# Fitting a minibinder to a helix and a strand

The site on UPF0102 protein BLM37_03420, from unclassified Candidatus Gracilibacteria, posed a problem of mixed chemistry. Along a helix and a neighboring strand, hydrophobic side chains lay among charged ones, and burying the former risks stripping water from the latter.

Target sequence: MANISKNIGDVGEDIAARFLESKGYEILEKNFRVRGGEIDLIAKKEEKYFFVEVKFRKNSDFSHPLELFDFRKAKPFMRTFFEYISEKNIDEDDCQIDLIGILPTESGYRIFHKKSVEIDFENLHL

Starting minibinder, 86 residues: MTEVERRFEAKMKRLADDAKAQGFSADEIRERYLEILAEFAERLRPGPGEDLVFVLVVNNRYVPINIGDPNMPESFVRQLAAALAQ

Computed backbone of the complex, before any changes:
Amino acid sequence: MANISKNIGDVGEDIAARFLESKGYEILEKNFRVRGGEIDLIAKKEEKYFFVEVKFRKNSDFSHPLELFDFRKAKPFMRTFFEYISEKNIDEDDCQIDLIGILPTESGYRIFHKKSVEIDFENLHL
Amino acid sequence: MTEVERRFEAKMKRLADDAKAQGFSADEIRERYLEILAEFAERLRPGPGEDLVFVLVVNNRYVPINIGDPNMPESFVRQLAAALAQ
Repeated sequence: MANISKNIGDVGEDIAARFLESKGYEILEKNFRVRGGEIDLIAKKEEKYFFVEVKFRKNSDFSHPLELFDFRKAKPFMRTFFEYISEKNIDEDDCQIDLIGILPTESGYRIFHKKSVEIDFENLHL
Repeated sequence: MTEVERRFEAKMKRLADDAKAQGFSADEIRERYLEILAEFAERLRPGPGEDLVFVLVVNNRYVPINIGDPNMPESFVRQLAAALAQ
């Protein structure tokens, strides 16, 4: 029985990055920060940019996209997102927001990749 | 984690352990995986816009099992074999 000796919170973003790379994504940024916000991973695949929140999850029930996204982080996340695409001259229509949940198990990890999360800006009062 | 998902992961871990202990060929790993998948079939299908991945830790390496990946079982077979070769 092989166990990873590191805390899952310490390796969660590395696991998510390796998972995305195995699926053909190019990782552009890890822990990208601006004043007042951060995004865990920014990746590119073909002509599209992916802005990814990585979460350690205790429960694997993903019945609603917003339940996967921490509302306390939504405003800082979106602020960082808009600053990044403005700085790089990236069209918002070429962007996608994803969530990756990671759950430790006895044998390893379980990963949920929820693609194309919709965030209701009007209810976030940005 | 659902009981179905827990049982699936346990069978995959057993496959990996048996492969290590008995020196399974790639073809044997593939066949055993497909038998397990047939048992769990529709009960493990990810929803629209989702990927469901189990990651085994084998010889301190990550071996992913991506349920929705059309390249399964070949991606799993290759990665498990590589992990066991260490």

The structures and binding effects described here, however plausible, were computed rather than measured. Each trial mutated the current lead, meaning the best binder design so far, and was compared with it.

## The binder's strands and adjoining loops

Trial 1 applied p.Met1Asp + p.Phe54Glu + p.Asn60Trp to the binder's N-terminus, first strand and following loop. The start had no reliable docked arrangement, so the old contacts were unknown. When assessed, the variant was predicted to underperform the start and was dropped. Its placement was also uncertain, leaving no structural explanation.

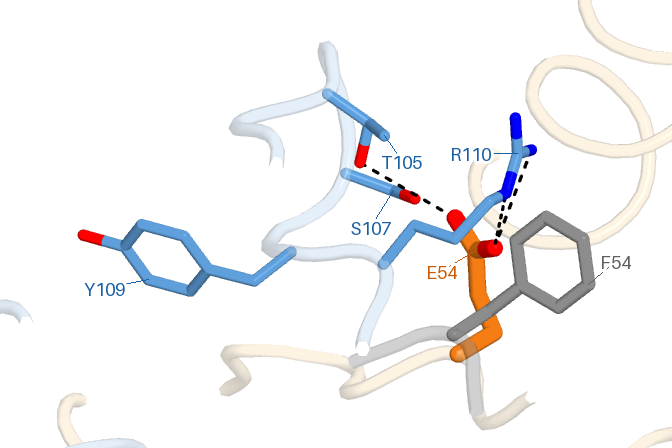
Binder mutation p.Phe54Glu, with the old side chain gray, the new one orange, and target Thr105, Ser107, Tyr109 and Arg110 blue. Here and below, any dashes link polar atoms that lie close in one sampled model; a bond that most other predictions lack is treated as absent in the text.

Trial 2 made p.Leu56His + p.Asn59Ile in the same strand and loop, again without known partners. As I read the prediction, this was a loss for binding. The model still could not settle on a placement, and the start remained the current lead.

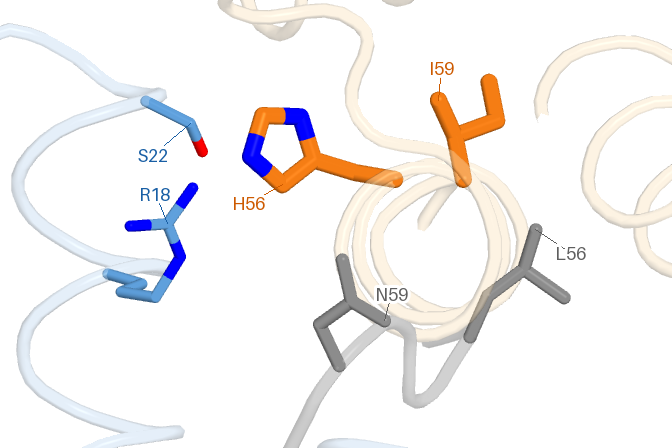
Mutations p.Leu56His + p.Asn59Ile with target Arg18 and Ser22, the old binder overlaid on the new pose.

Trial 3 introduced p.Pro64Phe in the second strand, where the proline had no established contacts. What it did, basically, was boost predicted binding greatly, and it became the current lead. The binder now docked convincingly, its Phe64 resting against Arg18, Phe19 and Ser22 of the target helix and Ile111 of the target strand. The ring probably bridged these elements, and removing proline may also have steadied the binder's strand.

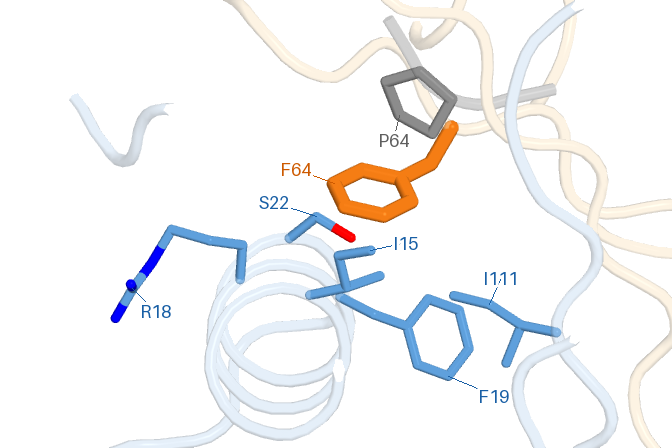
Mutation p.Pro64Phe with target Ile15, Arg18, Phe19, Ser22 and Ile111.

## The face of the target helix

Trial 4 combined p.Lys13Tyr + p.Phe64Leu. Lys13, in the binder's first helix, had touched target Ser107, while Phe64 spanned the target's helix and strand. With both installed, the design was predicted to be a far inferior binder and was discarded. Tyr13 found no stable partner, and Leu64 retained only target Arg18 and Phe19. Contacts also shifted elsewhere, so leucine's shorter reach was just one possible cause.

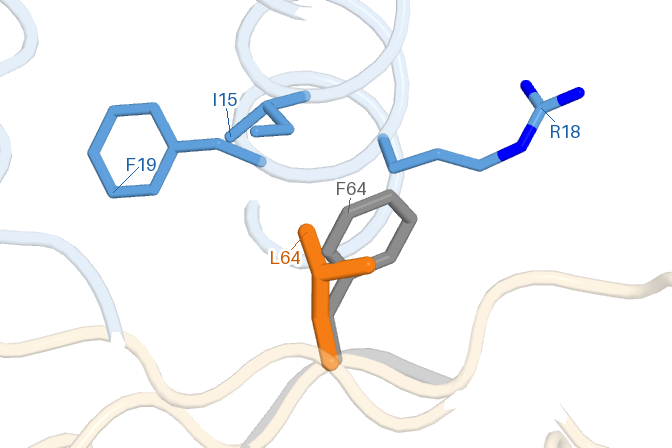
Mutation p.Phe64Leu with target Ile15, Arg18 and Phe19, the old binder overlaid on the new pose.

Trial 5 made p.Tyr62Met in the second strand, where tyrosine lay against target Ile15 and Arg18. On computed assessment, it underperformed the current lead, so tyrosine stayed. Methionine reached the same residues, suggesting that a broad, rigid ring covered them better than a flexible chain.

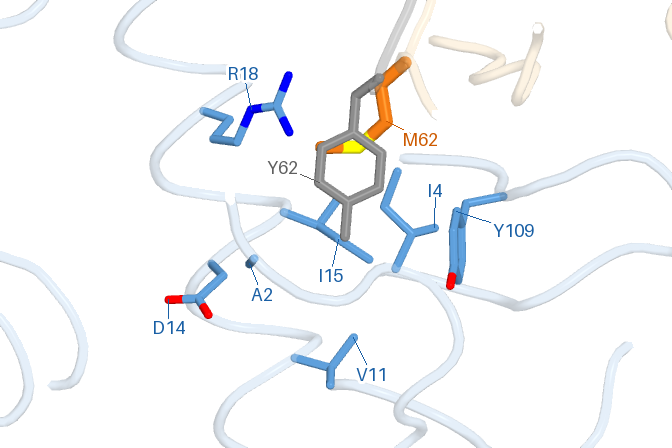
Mutation p.Tyr62Met with target residues including Asp14, Ile15, Arg18 and Tyr109.

Trial 6 tested p.Asn60Ser at a loop position without a lasting target contact. To my eye, this was a non-event for predicted binding, and it was not kept. Serine likewise found no partner, which probably explained the indifference.

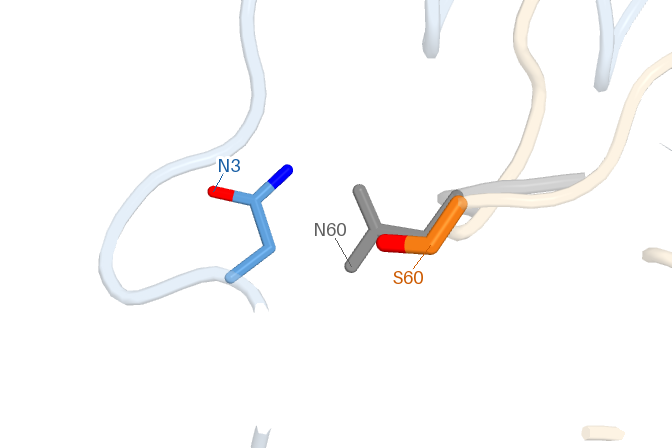
Mutation p.Asn60Ser with target Asn3.

## Across the target strand and helix

Trial 7 joined p.Glu50Asp + p.Phe54His + p.Phe64Trp. The binder's loop residue Glu50 had touched target Lys114, Phe54 had leaned on target Arg110, and Phe64 held its bridging position. The net effect was to reduce modelled binding, and the set was dropped. Asp50 gained target Phe112 and a salt bridge to Lys114, and His54 kept target Arg110, but Trp64 lost target Ser22. The larger ring may have fitted poorly, though its effect was not isolated.

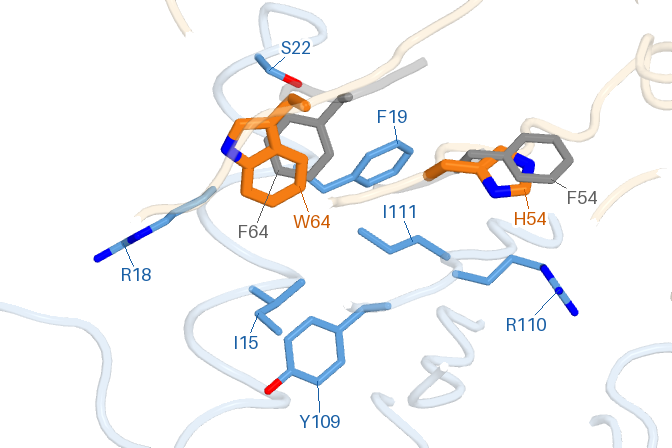
Mutations p.Phe54His + p.Phe64Trp with target Arg18, Phe19, Ser22, Arg110 and Ile111.

Trial 8 paired p.Glu5Ala + p.Phe64Ser, replacing a first-helix glutamate salt-bridged to target Arg110, along with the bridging ring. With these in place, the design was expected to be an inferior binder and was set aside. Ala5 still touched that arginine, and binder Glu9 took over the salt bridge. Ser64 held no steady contact, making the missing ring a plausible cause.

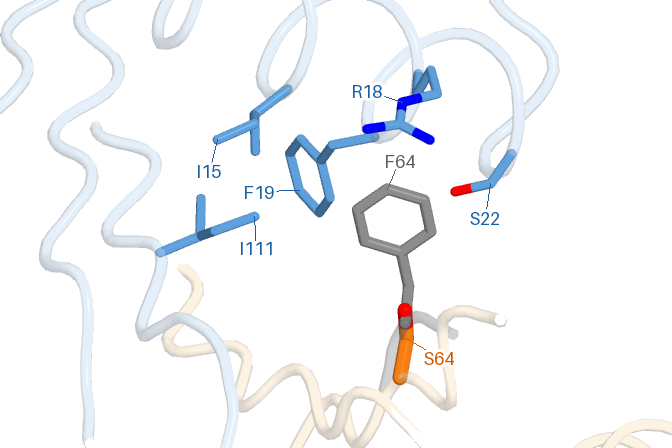
Mutation p.Phe64Ser with target Arg18, Phe19, Ser22 and Ile111.

Trial 9 made p.Phe54Tyr, adding a hydroxyl to the ring beside target Arg110. Assessed in the model, it performed like the current lead and was not adopted. Tyrosine preserved that packing, so the hydroxyl apparently added little.

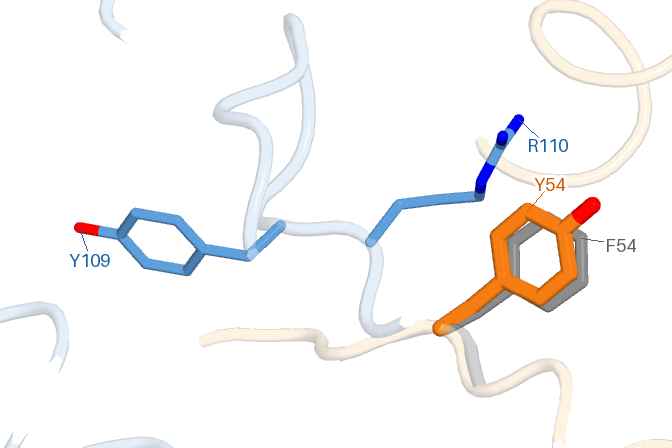
Mutation p.Phe54Tyr with target Tyr109 and Arg110.

Trial 10 placed p.Gly49Gln in a loop whose backbone hydrogen-bonded to that of target Lys115. The way I saw it, this was a non-event for computed binding, and glycine stayed. The bond survived, presumably because it required no particular side chain.

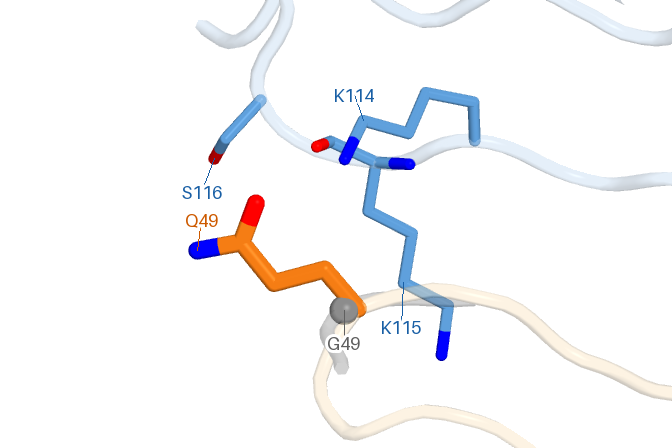
Mutation p.Gly49Gln with target Lys114, Lys115 and Ser116.

Trial 11 combined p.Met1Phe + p.Glu50Pro + p.Phe64Thr. Met1 had touched target Thr105 and Arg110, Glu50 had met target Lys114, and Phe64 had linked helix and strand. In essence, the set sharply reduced predicted binding and was rejected. No dependable placement remained. Losing the ring fitted earlier results, but proline could also have distorted the loop.

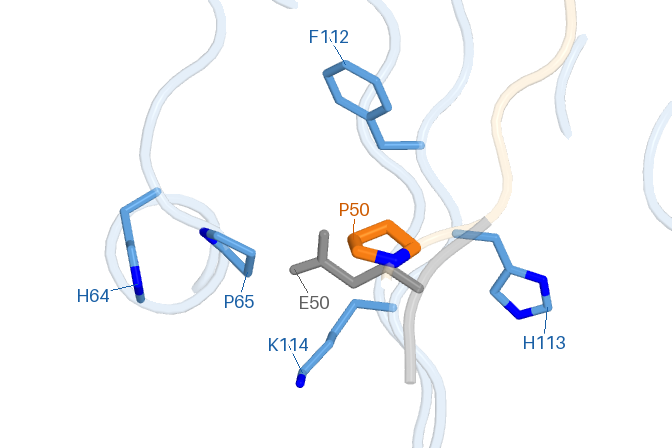
Mutation p.Glu50Pro with target His64, Phe112, His113 and Lys114.

## The flanking loops and charged rim

Trial 12 brought p.Leu52Ala + p.Phe54Trp + p.Asn66Asp. In the binder's loops, Leu52 had only grazed target Arg110, Ile111 and Phe112, and Asn66 had brushed target Lys23; Phe54 lay against target Arg110. So equipped, the design was predicted to be a superior binder and became the current lead.

Ala52 settled against target Phe112, and Trp54 stayed on target Arg110. Binder Asp66 and Asp69 both formed salt bridges to target Lys23, replacing one from binder Asp51. Better charge pairing and a broader ring against arginine were both plausible contributors.

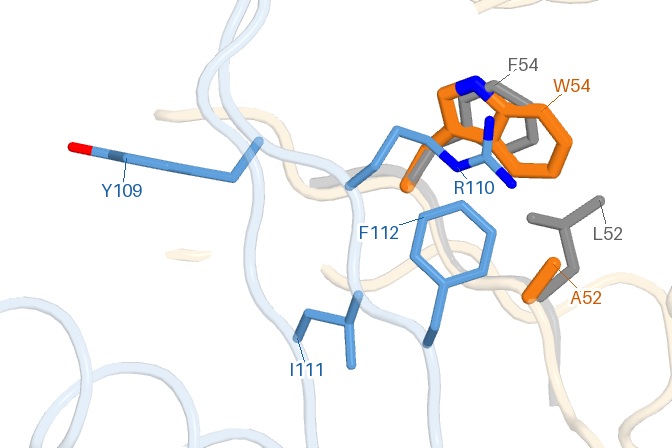
Mutations p.Leu52Ala + p.Phe54Trp with target Tyr109, Arg110, Ile111 and Phe112.

Trial 13 tested p.Met1Leu + p.Glu50Ile + p.Tyr62Leu. Met1 had contacted target Thr105 and Arg110, Glu50 now hydrogen-bonded to target His64, and Tyr62 covered target Ile15 and Arg18. Once assessed, the variant fell far below the current lead in predicted binding and was dropped. Leu1 lost target Arg110, Ile50 made only glancing contacts, and Leu62 lost target Ile15. The salt bridge from binder Asp69 also disappeared, so several losses may have added up.

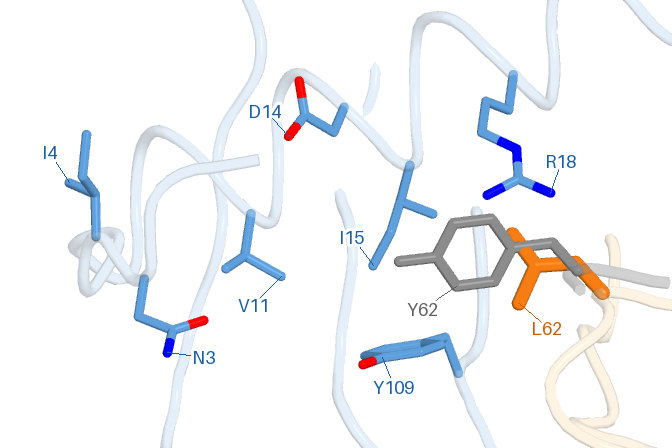
Mutation p.Tyr62Leu with target residues including Asp14, Ile15, Arg18 and Tyr109.

Trial 14 made p.Glu50Gln + p.Ala52Gly, altering the loop residues that met target His64 and Phe112, respectively. I read the prediction as a gain for binding, and this became the current lead. Yet Gln50 had no steady partner, Gly52 only skimmed the target strand, and binder Asp51 lost its bonds to target His113 and Lys115. The contacts did not explain the gain.

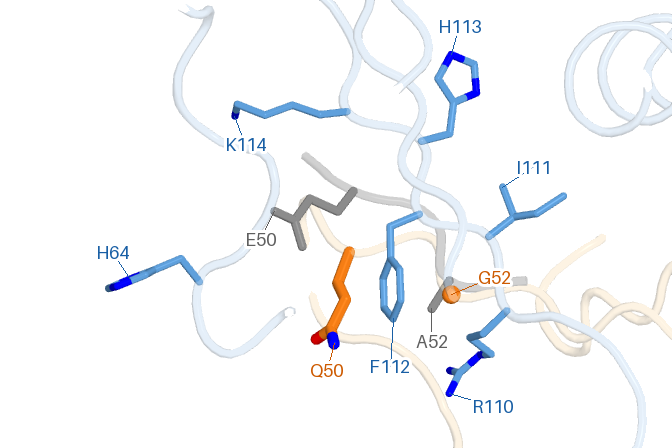
Mutations p.Glu50Gln + p.Ala52Gly with target His64, Arg110, Phe112 and Lys114.

## The binder's first helix and central contacts

Trial 15 paired p.Glu5Arg + p.Leu56Ala. Glu5 had formed a salt bridge with target Arg110, while Leu56 scarcely reached target Ser107. What the pair did was cut modelled binding severely, and it was discarded. Arg5 put positive charge beside target Arg110, Ala56 had no stable contact, and binder Met1 and Glu9 let go of target Thr105. Repulsion was a likely factor, although the alanine could have contributed.

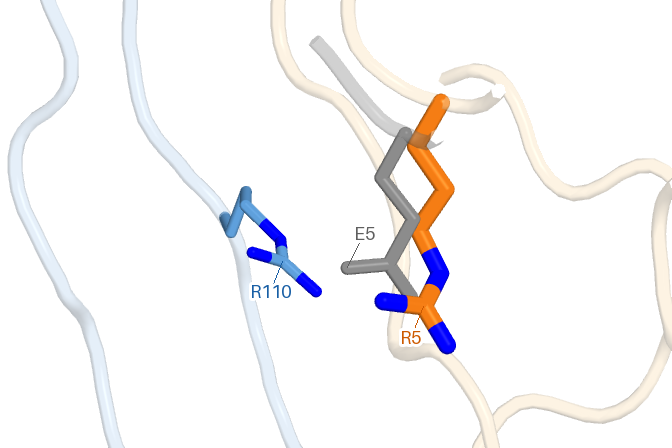
Mutation p.Glu5Arg with target Arg110.

Trial 16 introduced p.Lys13Glu + p.Phe64Gly, replacing the lysine against target Ser107 and the ring against target Arg18, Phe19, Ser22 and Ile111. Carrying both, the design was computed to be a far inferior binder and was not kept. It no longer docked reliably, consistent with the loss of an aromatic anchor, though the charge reversal was never tested alone.

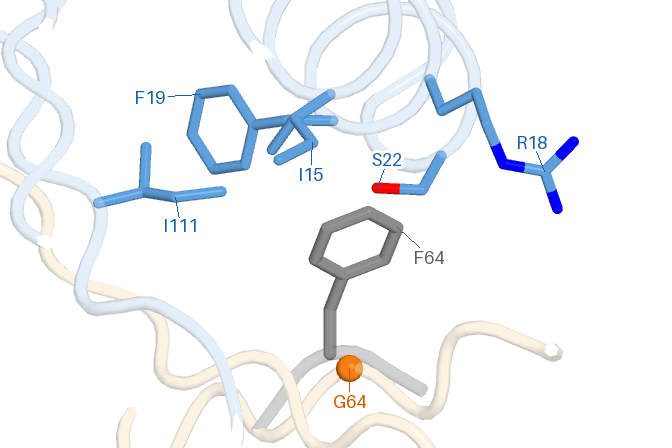
Mutation p.Phe64Gly with target Arg18, Phe19, Ser22 and Ile111.

## The loops at the edge of the site

Trial 17 made p.Asp51Ser + p.Asp66Glu. Asp51 had lightly touched the target strand around His113, while Asp66 both nestled against target Lys23 and paired with its charge. In my reading, this was a predicted loss for binding, so both aspartates stayed. Ser51 hydrogen-bonded to the backbone of target His113. Glu66 kept the salt bridge but lost the packing, perhaps because its longer chain fitted less snugly.

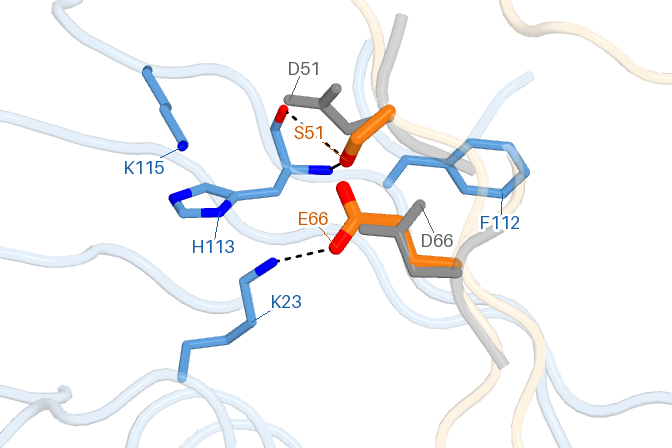
Mutations p.Asp51Ser + p.Asp66Glu with target Lys23, Phe112, His113 and Lys115.

Trial 18 tested p.Gly52Ile, where glycine had skimmed target Arg110, Ile111 and Phe112. Basically, it reduced expected binding, and glycine was retained. Ile52 pressed against target Phe112, and the surrounding loop regained bonds to target His113 and Lys115. These added contacts did not explain the loss; possibly the loop benefited from glycine's flexibility.

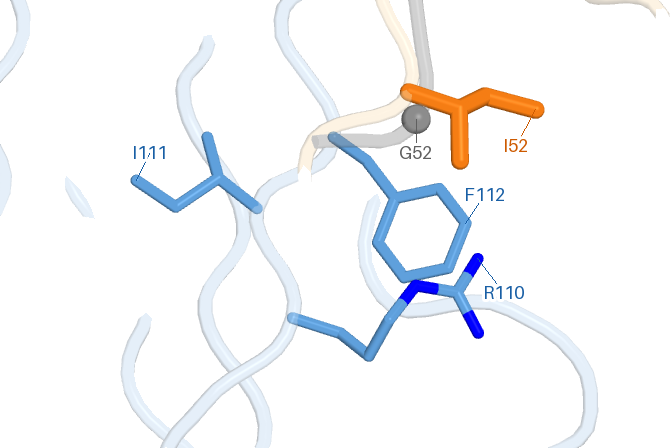
Mutation p.Gly52Ile with target Arg110, Ile111 and Phe112.

## The interface as a whole

The best design came from trial 14 and carried p.Glu50Gln + p.Leu52Gly + p.Phe54Trp + p.Pro64Phe + p.Asn66Asp relative to the start. It had a confidently modelled interface and was predicted to bind far better than the start.

Final sequence: MTEVERRFEAKMKRLADDAKAQGFSADEIRERYLEILAEFAERLRPGPGQDGVWVLVVNNRYVFIDIGDPNMPESFVRQLAAALAQ

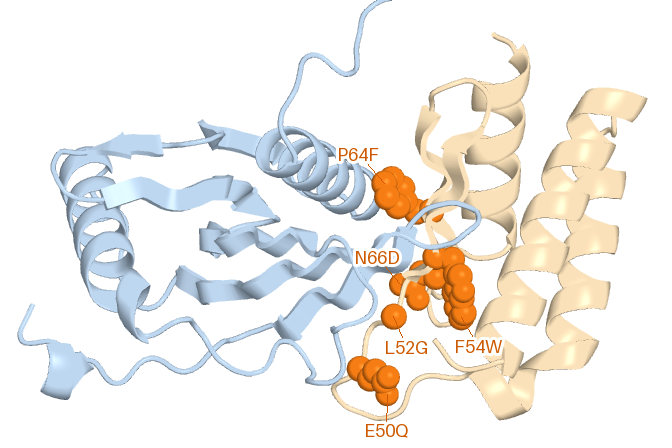
The final complex, with the target pale blue, the binder pale orange and side chains that differ from the start as orange spheres.

Above all, the predictions favored phenylalanine at binder position 64, spanning target Arg18, Phe19, Ser22 and Ile111. Every variant replacing it fared worse, although each carried other mutations too. They also favored Tyr62 over aliphatic residues against target Ile15 and Arg18, and an aromatic ring at position 54 against target Arg110. Binder Val53 and Val55, never varied, supplied backbone hydrogen bonds to target Ile111 and Tyr109.

Around this core, the favored design met positive charges with acids: binder Glu5 for target Arg110, and binder Asp66 and Asp69 for target Lys23. Binder Met1, Glu9 and Lys13 covered the target loop at Thr105 and Ser107. The predictions argued against proline at binder position 64, a bulky branched residue at 52 and, less certainly, positive charge at 5. They favored a small residue at 52 even when a larger one made more contacts.